Side-chain replacements in a minibinder against FA core complex associated protein 24

The target was FA core complex associated protein 24 from Clupeocephala, possibly a single domain of it.

Target sequence: MVMEGNVKPATLLHAAPPYGHILTHERWRRSTLAQTLKGSVKTIFEEELGVVDFYLSNKTCVLYVSESDLVAGNSYRRNIVRFRNANSGLQAIVIVEKTPLSEQYFSGLQKFVVLELGLTLLPVSTAPEAAQLIAQLVSECHIFLFVYNSILVHTQ

Starting minibinder sequence: SKSAKEIAEEAIALEKEAEARIKALKAKKQSGEDKEKIEIYEAGLAGLQYLRKKGKPVLLNPLIEAVKQYMQ

The two are predicted to dock like this:
């Protein structure tokens, strides 16, 4: 094994959720997204997930970027970089709210997330849609993510 | 919001379009760009078929939109 004491490589120091569960950042406990998600998948709320919003497995993590994050300015970009850096070696997925208000930011976000950072970007219109997307990613994601990301990279 | 049936029907139509584009590209002398397009169309086609047959319309929908965008 390559893992050393004082270094936290993303793949070996993450608390992996038990099979059939996801880890969800405590900030989501009372959200509509988490309530919808609990109807489909068992979740464990965790206060110390850093910038990560969800761990779907020991291999897959999710950061959620809301419409208000996009409208408020560029601070979300720093969080996405921290998300990528803390989780190298995992399949890192950025879910973004794409709405009429936030749509103008999507093309730039897509270049940033997909081309510059090498992450997967998935748009949703609403929090319930995001919950459904997360639930399907938990049950089936590897081939989808490989194909989807390949197409987006070559569309840019 | 589209139903699962509507998403599946849209995927079938897009699969047929991808198949037609692959056939057209393979019928000529292929540039490096043509070979790349064939690879992407084949991956998209396989992904669409897989997700449709697995009954995953929520994942299928963003894949449909990605393939459509690439075809533009």
């Amino acid at each position: 094994m390559v893992m050393e004491g004082n270094v936290k490589p993303a793949t070996l120091l993450h608390a992996a959720p038990p099979y059939g569960h996801i880890l969800t950042h405590e900030r989501w406990r009372r959200s509509t997204l988490a309530q919808t998600l609990k109807g489909s998948v068992k979740t464990i709320f965790e206060e110390e997930l850093g910038v990560v919003d969800f761990y779907l497995s020991n291999k897959t993590c999710v950061l959620y970027v809301s419409e208000s994050d996009l409208v408020a300015g560029n601070s979300y970009r720093r969080n996405i970089v921290r998300f990528r850096n803390a989780n190298s070696g995992l399949q890192a997925i950025v879910i973004v709210e794409k709405t009429p208000l936030s749509e103008q930011y999507f093309s730039g976000l897509q270049k940033f997330v997909v081309l510059e950072l090498g992450l997967t970007l998935l748009p949703v219109s609403t929090a319930p849609e995001a919950a459904q997307l997360i639930a399907q990613l938990v049950s089936e994601c590897h081939i989808f993510l490989f194909v989807y990301n390949s197409i987006l990279v070559h569309t840019q | 919001s589209k139903s699962a049936k509507e998403i599946a029907e849209e995927a079938i139509a897009l699969e047929k379009e991808a198949e037609a584009r692959i056939k057209a590209l393979k019928a000529k002398k292929q540039s490096g760009e043509d070979k790349e397009k064939i690879e992407i169309y084949e991956a998209g086609l396989a992904g669409l078929q897989y997700l449709r047959k697995k009954g995953k319309p929520v994942l299928l929908n963003p894949l449909i939109e990605a393939v459509k965008q690439y075809m533009q």

All the structures and binding outcomes described here came from computational prediction, and none was measured.

The first step, E9D, was likely neutral for binding relative to the starting design. Position 9 lay in the binder's first helix, where neither glutamate nor aspartate made a lasting contact with the target. The replacement shortened the side chain and kept its charge, so there was little for the target to sense. The starting design remained the parent, the best design so far and the basis for the next step.

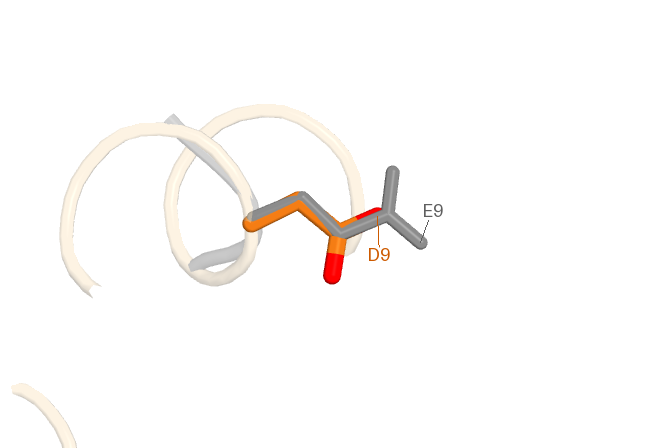
Close-up of E9D, with the old side chain in gray and the new one in orange; target residues, blue in these views, are too distant to appear here. Each close-up shows one of several predicted models, with close polar atoms joined by dashes; only those that persist from model to model count as bonds in the text.

In silico, the G44A variant's affinity was on par with the parent's. Gly44, in the binder's second helix, only grazed target Val147 and Ile151, and alanine did the same. Elsewhere, binder Leu59 picked up a contact with target Glu140 while binder Ile40 lost one with Ile151. There seemed to be room for a methyl group here but little to gain from it, and glycine stayed.

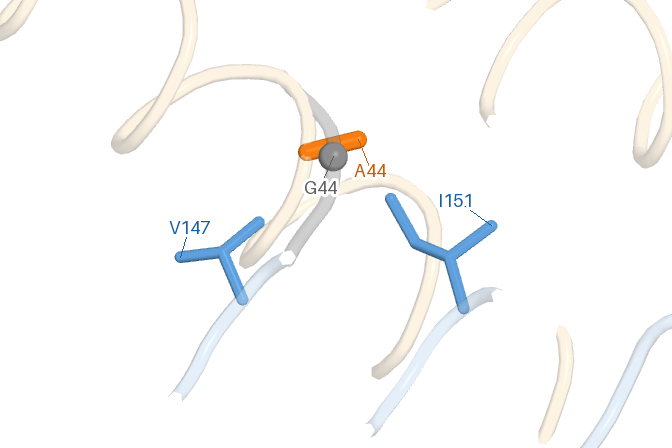
G44A with target Val147 and Ile151.

Upon A66G, the complex was predicted to form less readily. Ala66, in the binder's third helix, had rested against target Tyr148 and Ile151, whereas glycine made only glancing contact with Ile151, Leu152 and Thr155. New contacts from binder Leu51 and Leu59 did not make up the difference. The alanine methyl probably filled a small hydrophobic space, and glycine also tends to destabilize a helix. The parent kept Ala66.

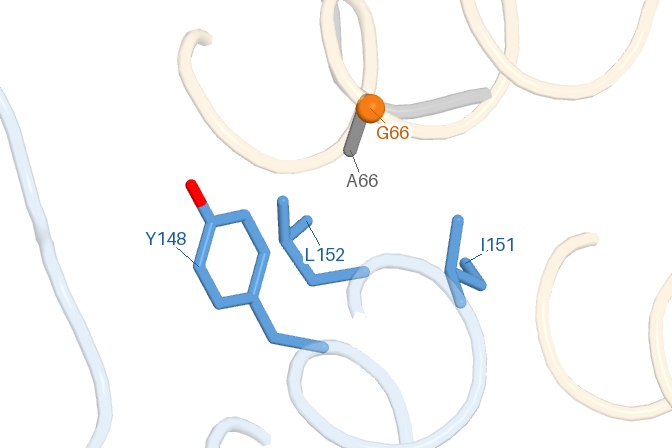
A66G with target Tyr148, Ile151 and Leu152.

In the L63N variant, the binder's modelled hold on the target was far weaker. Leu63, also in the third helix, had lain against target Val147 and Tyr148. With asparagine the binder could not be placed reliably, so there were no new contacts to interpret. An amide needs hydrogen-bonding partners to repay the cost of leaving water, and this greasy surface presumably offered none. Leucine was retained.

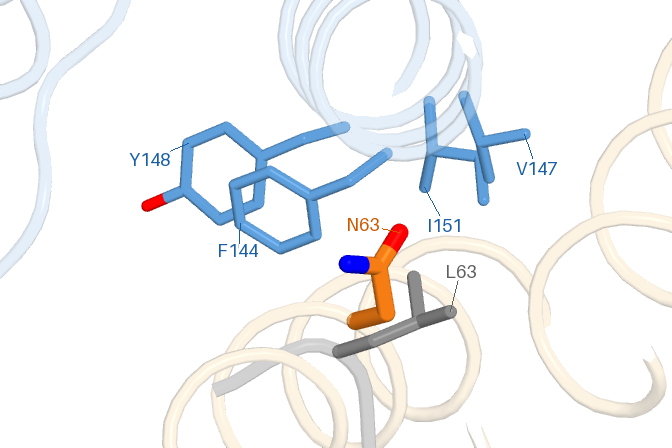
L63N with target Phe144, Val147, Tyr148 and Ile151.

E36N was likely neutral for binding. Glu36, in the binder's second helix, had both touched target His154 and formed a hydrogen bond with it, and the shorter asparagine kept neither interaction. That the loss cost nothing evident suggested a minor role for this bond, as is common for polar pairs that must compete with water. The parent was unchanged.

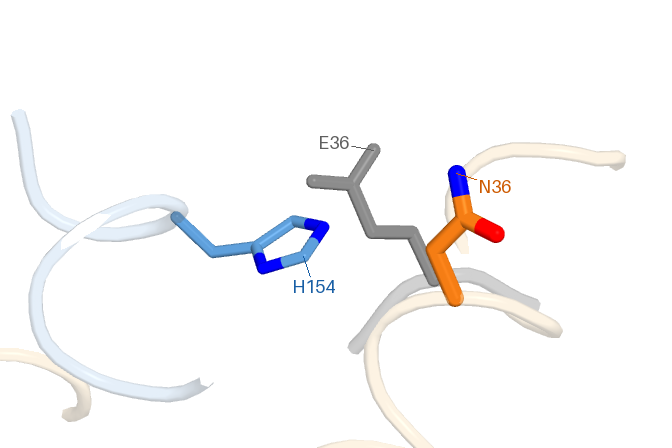
E36N with target His154.

The computed affinity of the L59V variant declined relative to the parent. Leu59, early in the binder's third helix, had contacted target Gln136, Leu137 and Phe144, and its backbone formed a hydrogen bond with Gln136. Valine preserved that bond and the Phe144 contact but no longer nestled against Gln136 or Leu137. A shorter side chain, branched close to the backbone, apparently lacked the reach to fill the site, and leucine stayed.

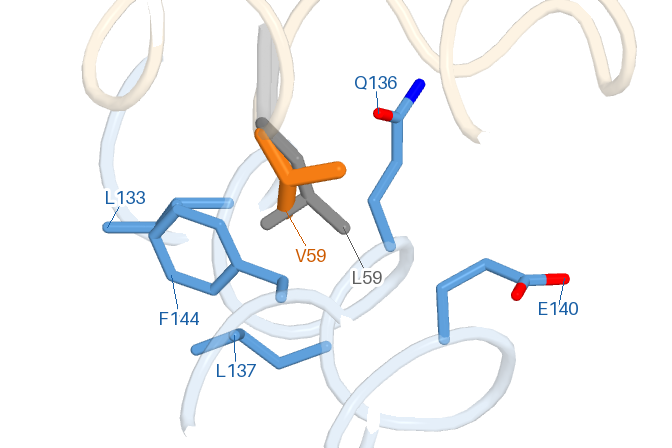
L59V with target Leu133, Gln136, Leu137, Glu140 and Phe144.

With V67E, the modelled complex formed about as readily as before. Val67, in the binder's third helix, only brushed target Ile151, as did the glutamate, while binder Leu51 and Leu59 gained contacts with target Glu140. Tolerance of a charge suggested that position 67 lay at the rim of the interface, with access to water. The replacement was not carried forward.

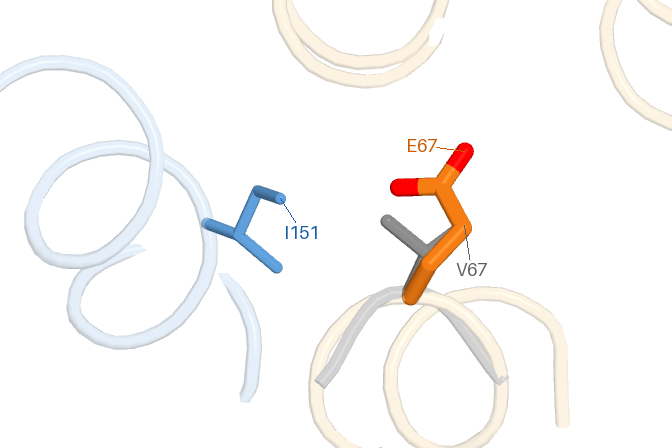
V67E with target Ile151.

In the L59W variant, the binder's predicted grip on the target was much weaker. Leucine's fit against target Gln136, Leu137 and Phe144 gave way to a complex too uncertain to read. The rigid indole was probably too bulky for the space. Taken with the valine result, this pointed to a site that needed filling but had a firm size limit. Leu59 again stayed.

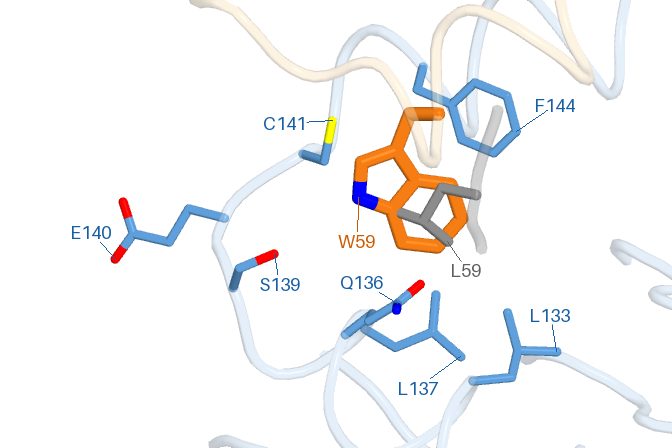
L59W with target Leu133, Gln136, Leu137, Glu140 and Phe144.

A66F was likely to be strongly detrimental to binding. Where binder Ala66 had sat snugly against target Tyr148 and Ile151, phenylalanine left no dependable binding arrangement. Since glycine had also done worse, the simplest reading was that the two proteins came very close here, leaving room for a methyl group but not a ring. Alanine was kept.

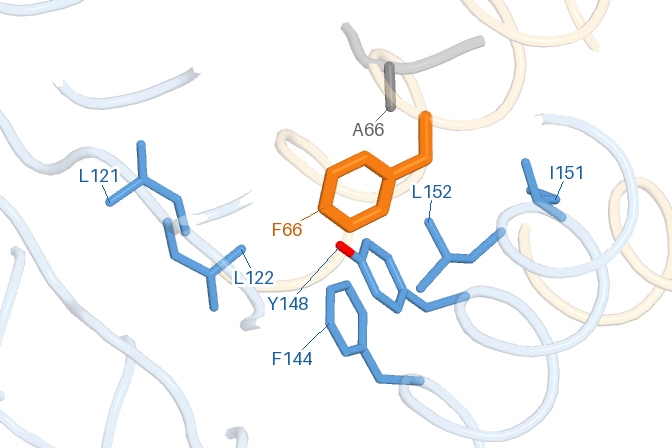
A66F with target Leu122, Phe144, Tyr148, Ile151 and Leu152.

The next step combined E36Q and A43L, and in silico the variant's affinity improved over the parent's. Both positions lay in the binder's second helix. Gln36 still leaned on target His154 but lacked glutamate's hydrogen bond. Ala43 had scarcely reached target Val147, whereas Leu43 lay against both Phe146 and Val147, and binder Ala66 also gained a contact with target Leu152. Covering more hydrophobic surface with leucine was a plausible source of the gain, but neither replacement was tested alone, so the credit belonged to the pair. This variant became the parent.

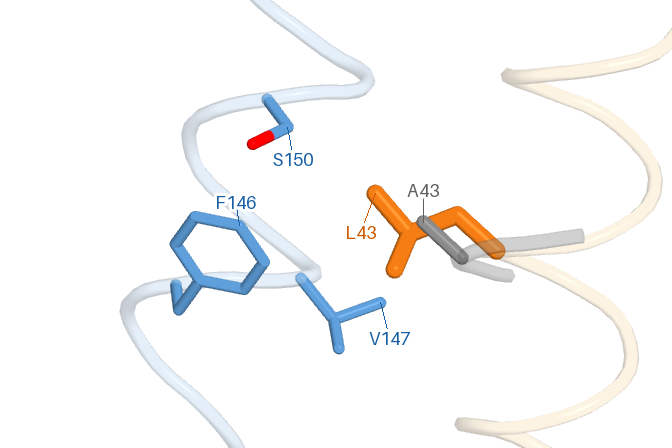
A43L with target Phe146, Val147 and Ser150.

After L59M, the complex was expected to form as readily as the parent's. Methionine reproduced leucine's contacts with target Gln136, Leu137 and Phe144, although the backbone hydrogen bond to Gln136 was lost, along with some packing between binder Val58 and the same residue. Flexible and close to leucine in volume, methionine presumably suited a space that valine underfilled and tryptophan overfilled. It offered no advantage, so leucine remained.

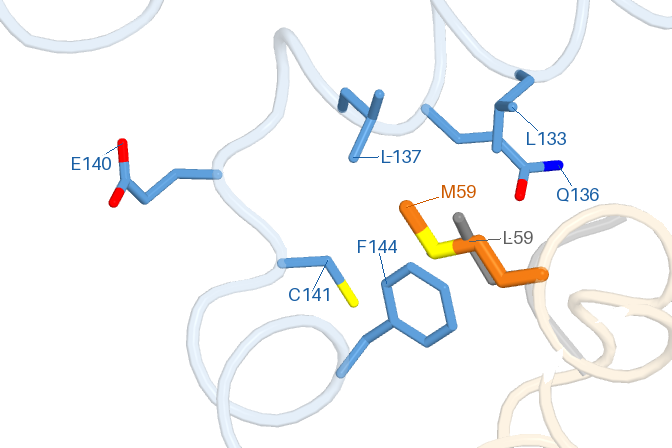
L59M with target Leu133, Gln136, Leu137, Glu140 and Phe144.

In the Q69L variant, the binder's computed hold on the target was stronger. In the parent, Gln69 near the end of the third helix had touched target Thr155 and formed a hydrogen bond with target Gln110. Leucine gave up the bond and kept the Thr155 contact. Farther away, binder Tyr50 and Leu51 gained contacts with target Glu140, and Leu59 with target Leu133, while binder Lys54 lost a salt bridge to Glu140. A nonpolar, helix-favoring residue may have sat better against Thr155, though the local contacts alone did not explain the gain. Q69L was carried forward into the parent.

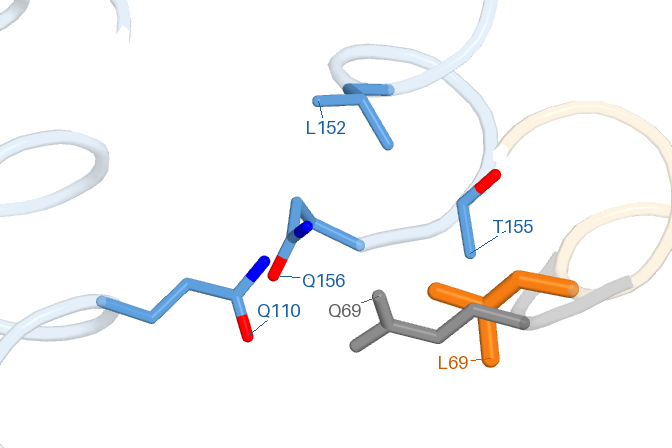
Q69L with target Gln110, Leu152, Thr155 and Gln156.

Y70R was likely detrimental to binding. Binder Tyr70 had spread across target Ile151, His154 and Thr155, and arginine retained only Ile151. The second helix was affected too: binder Ile40 lost Ile151, Leu43 exchanged Phe146 for Ile151, and Leu51 lost Glu140. The broad aromatic ring probably covered this end of the target helix in a way that a flexible, charged chain could not. Tyrosine stayed.

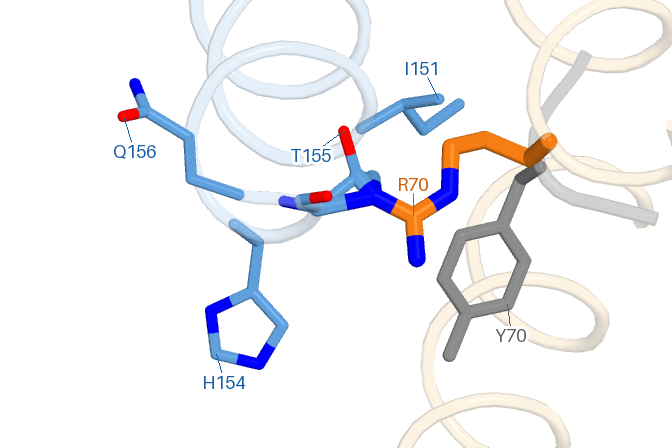
Y70R with target Ile151, His154, Thr155 and Gln156.

The predicted affinity of the P62H variant improved greatly over the parent's. Pro62, in the binder's third helix, had contacted target Leu122, Phe144 and Tyr148. Histidine kept Leu122 and Phe144, traded Tyr148 for Leu133, and formed a hydrogen bond with the backbone of Pro123 in a target strand. Binder Leu59 lost its own contact with Leu133, and Leu51 its contact with Glu140. The imidazole seemed to suit a hydrophobic recess with a polar backbone group at its edge, and removing a proline may also have relaxed the helix. The His62 variant became the parent.

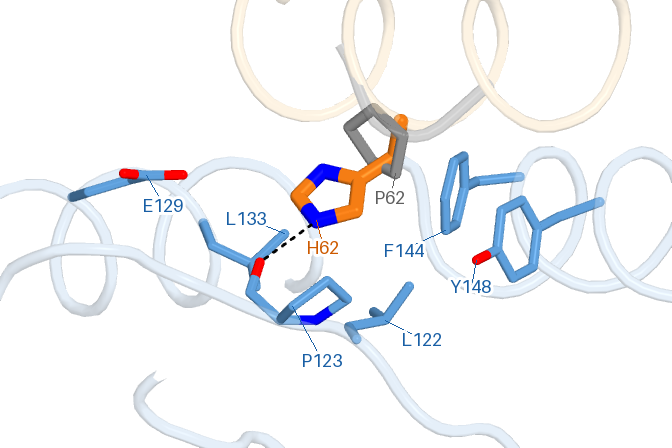
P62H with target Leu122, Pro123, Leu133, Phe144 and Tyr148.

With A18L and Y50H together, the complex formed about as readily in the model. Position 18, in the binder's first helix, stayed clear of the target as either alanine or leucine. In the second helix, His50 preserved tyrosine's hydrogen bond to target Glu140 and its contact with Ile143, losing only the packing against Glu140. A smaller ring that could still donate a hydrogen bond seemed adequate, although the effects of the two replacements could not be separated. Neither was adopted.

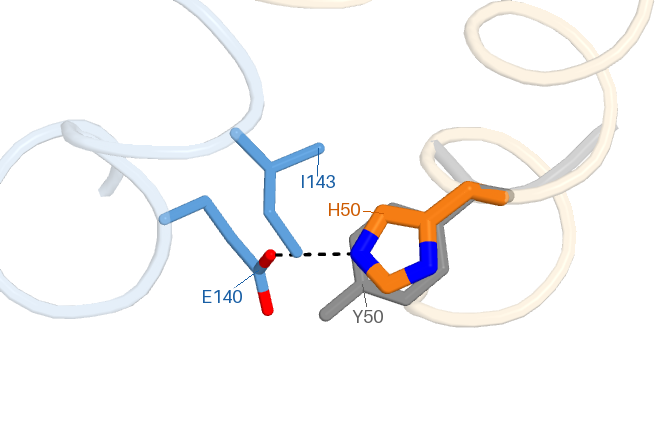
Y50H with target Glu140 and Ile143.

In the K54Y variant, the binder's hold on the target was predicted to be weaker. Lys54, in the binder's second helix, had only skirted target Glu140, and tyrosine made no persistent contact. Binder Lys56 lost its packing against Glu140 but gained a hydrogen bond to target Ser139, and binder Leu51 reached target Phe144. A positive charge near Glu140 may have helped even without close contact, an attraction that tyrosine could not supply. Lysine was retained.

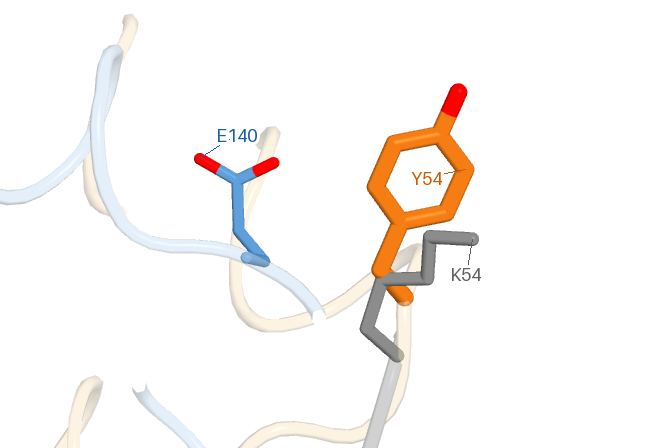
K54Y with target Glu140.

The pairing of K54R and H62I was likely neutral for binding. Binder Arg54 formed a salt bridge with target Glu140, which lysine had only approached. Ile62 lost histidine's hydrogen bond to the Pro123 backbone but kept target Leu122, Leu133 and Phe144 and added Tyr148. Binder Leu59 regained Leu133, while Ala66 lost Leu152. The salt bridge might have offset a loss at position 62, or isoleucine might have served as well as histidine, so the hydrogen bond could not be assumed to explain the earlier gain. The parent stood.

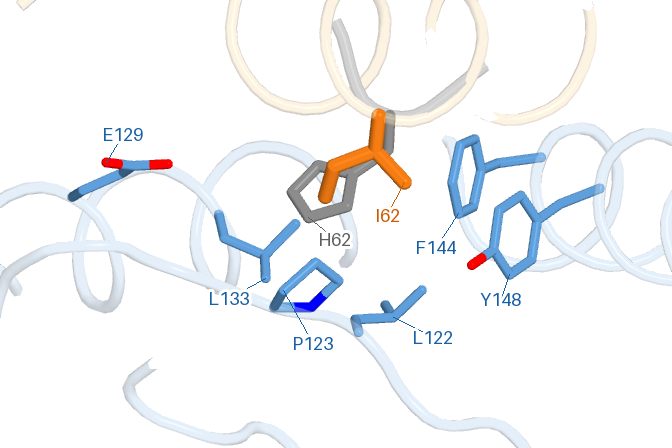
H62I with target Leu122, Pro123, Leu133, Phe144 and Tyr148.

The best design overall carried E36Q, A43L, P62H and Q69L. Its predicted binding was far better than that of the starting design, and its interface was modelled with confidence.

Final sequence: SKSAKEIAEEAIALEKEAEARIKALKAKKQSGEDKQKIEIYELGLAGLQYLRKKGKPVLLNHLIEAVKLYMQ

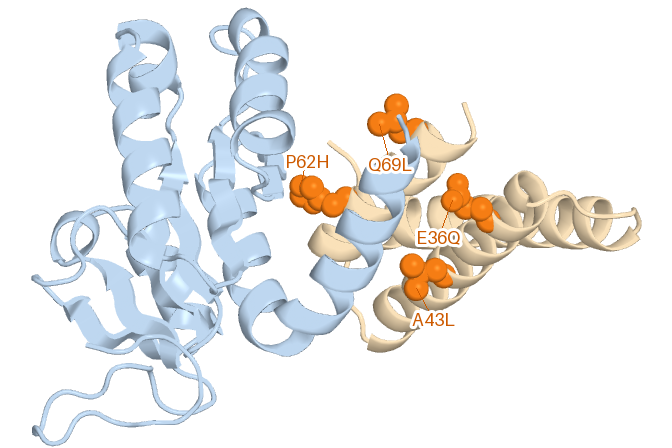
The whole final complex, with the target in pale blue, the binder in pale orange and the side chains that differ from the start as orange spheres.

The predictions favored a binder whose second and third helices covered the target's largely hydrophobic helical surface from Leu133 to Thr155, with side chains closely matched to the available space. The third helix carried the most sensitive positions. Position 59 needed a medium-sized hydrophobic residue, leucine or methionine, against target Leu137 and Phe144. Position 63 favored leucine against Val147, position 66 a small alanine beside Tyr148, and position 70 an aromatic ring over Ile151 and His154. At position 62, histidine did far better than proline, reaching target Leu122, Leu133, Phe144 and the Pro123 backbone, and isoleucine was comparable when accompanied by Arg54.

Around this core, the predictions favored leucine at binder position 69 and, as a pair with Gln36, leucine at 43 against target Phe146 and Val147. Near target Glu140 they were consistent with a hydrogen-bond donor at 50 and a positive charge at 54. Positions 9, 36, 44 and 67 tolerated the single replacements tried. The changes to avoid were large rings at 59 or 66, shrinking those residues to valine and glycine respectively, a polar amide at 63, arginine at 70 and tyrosine at 54.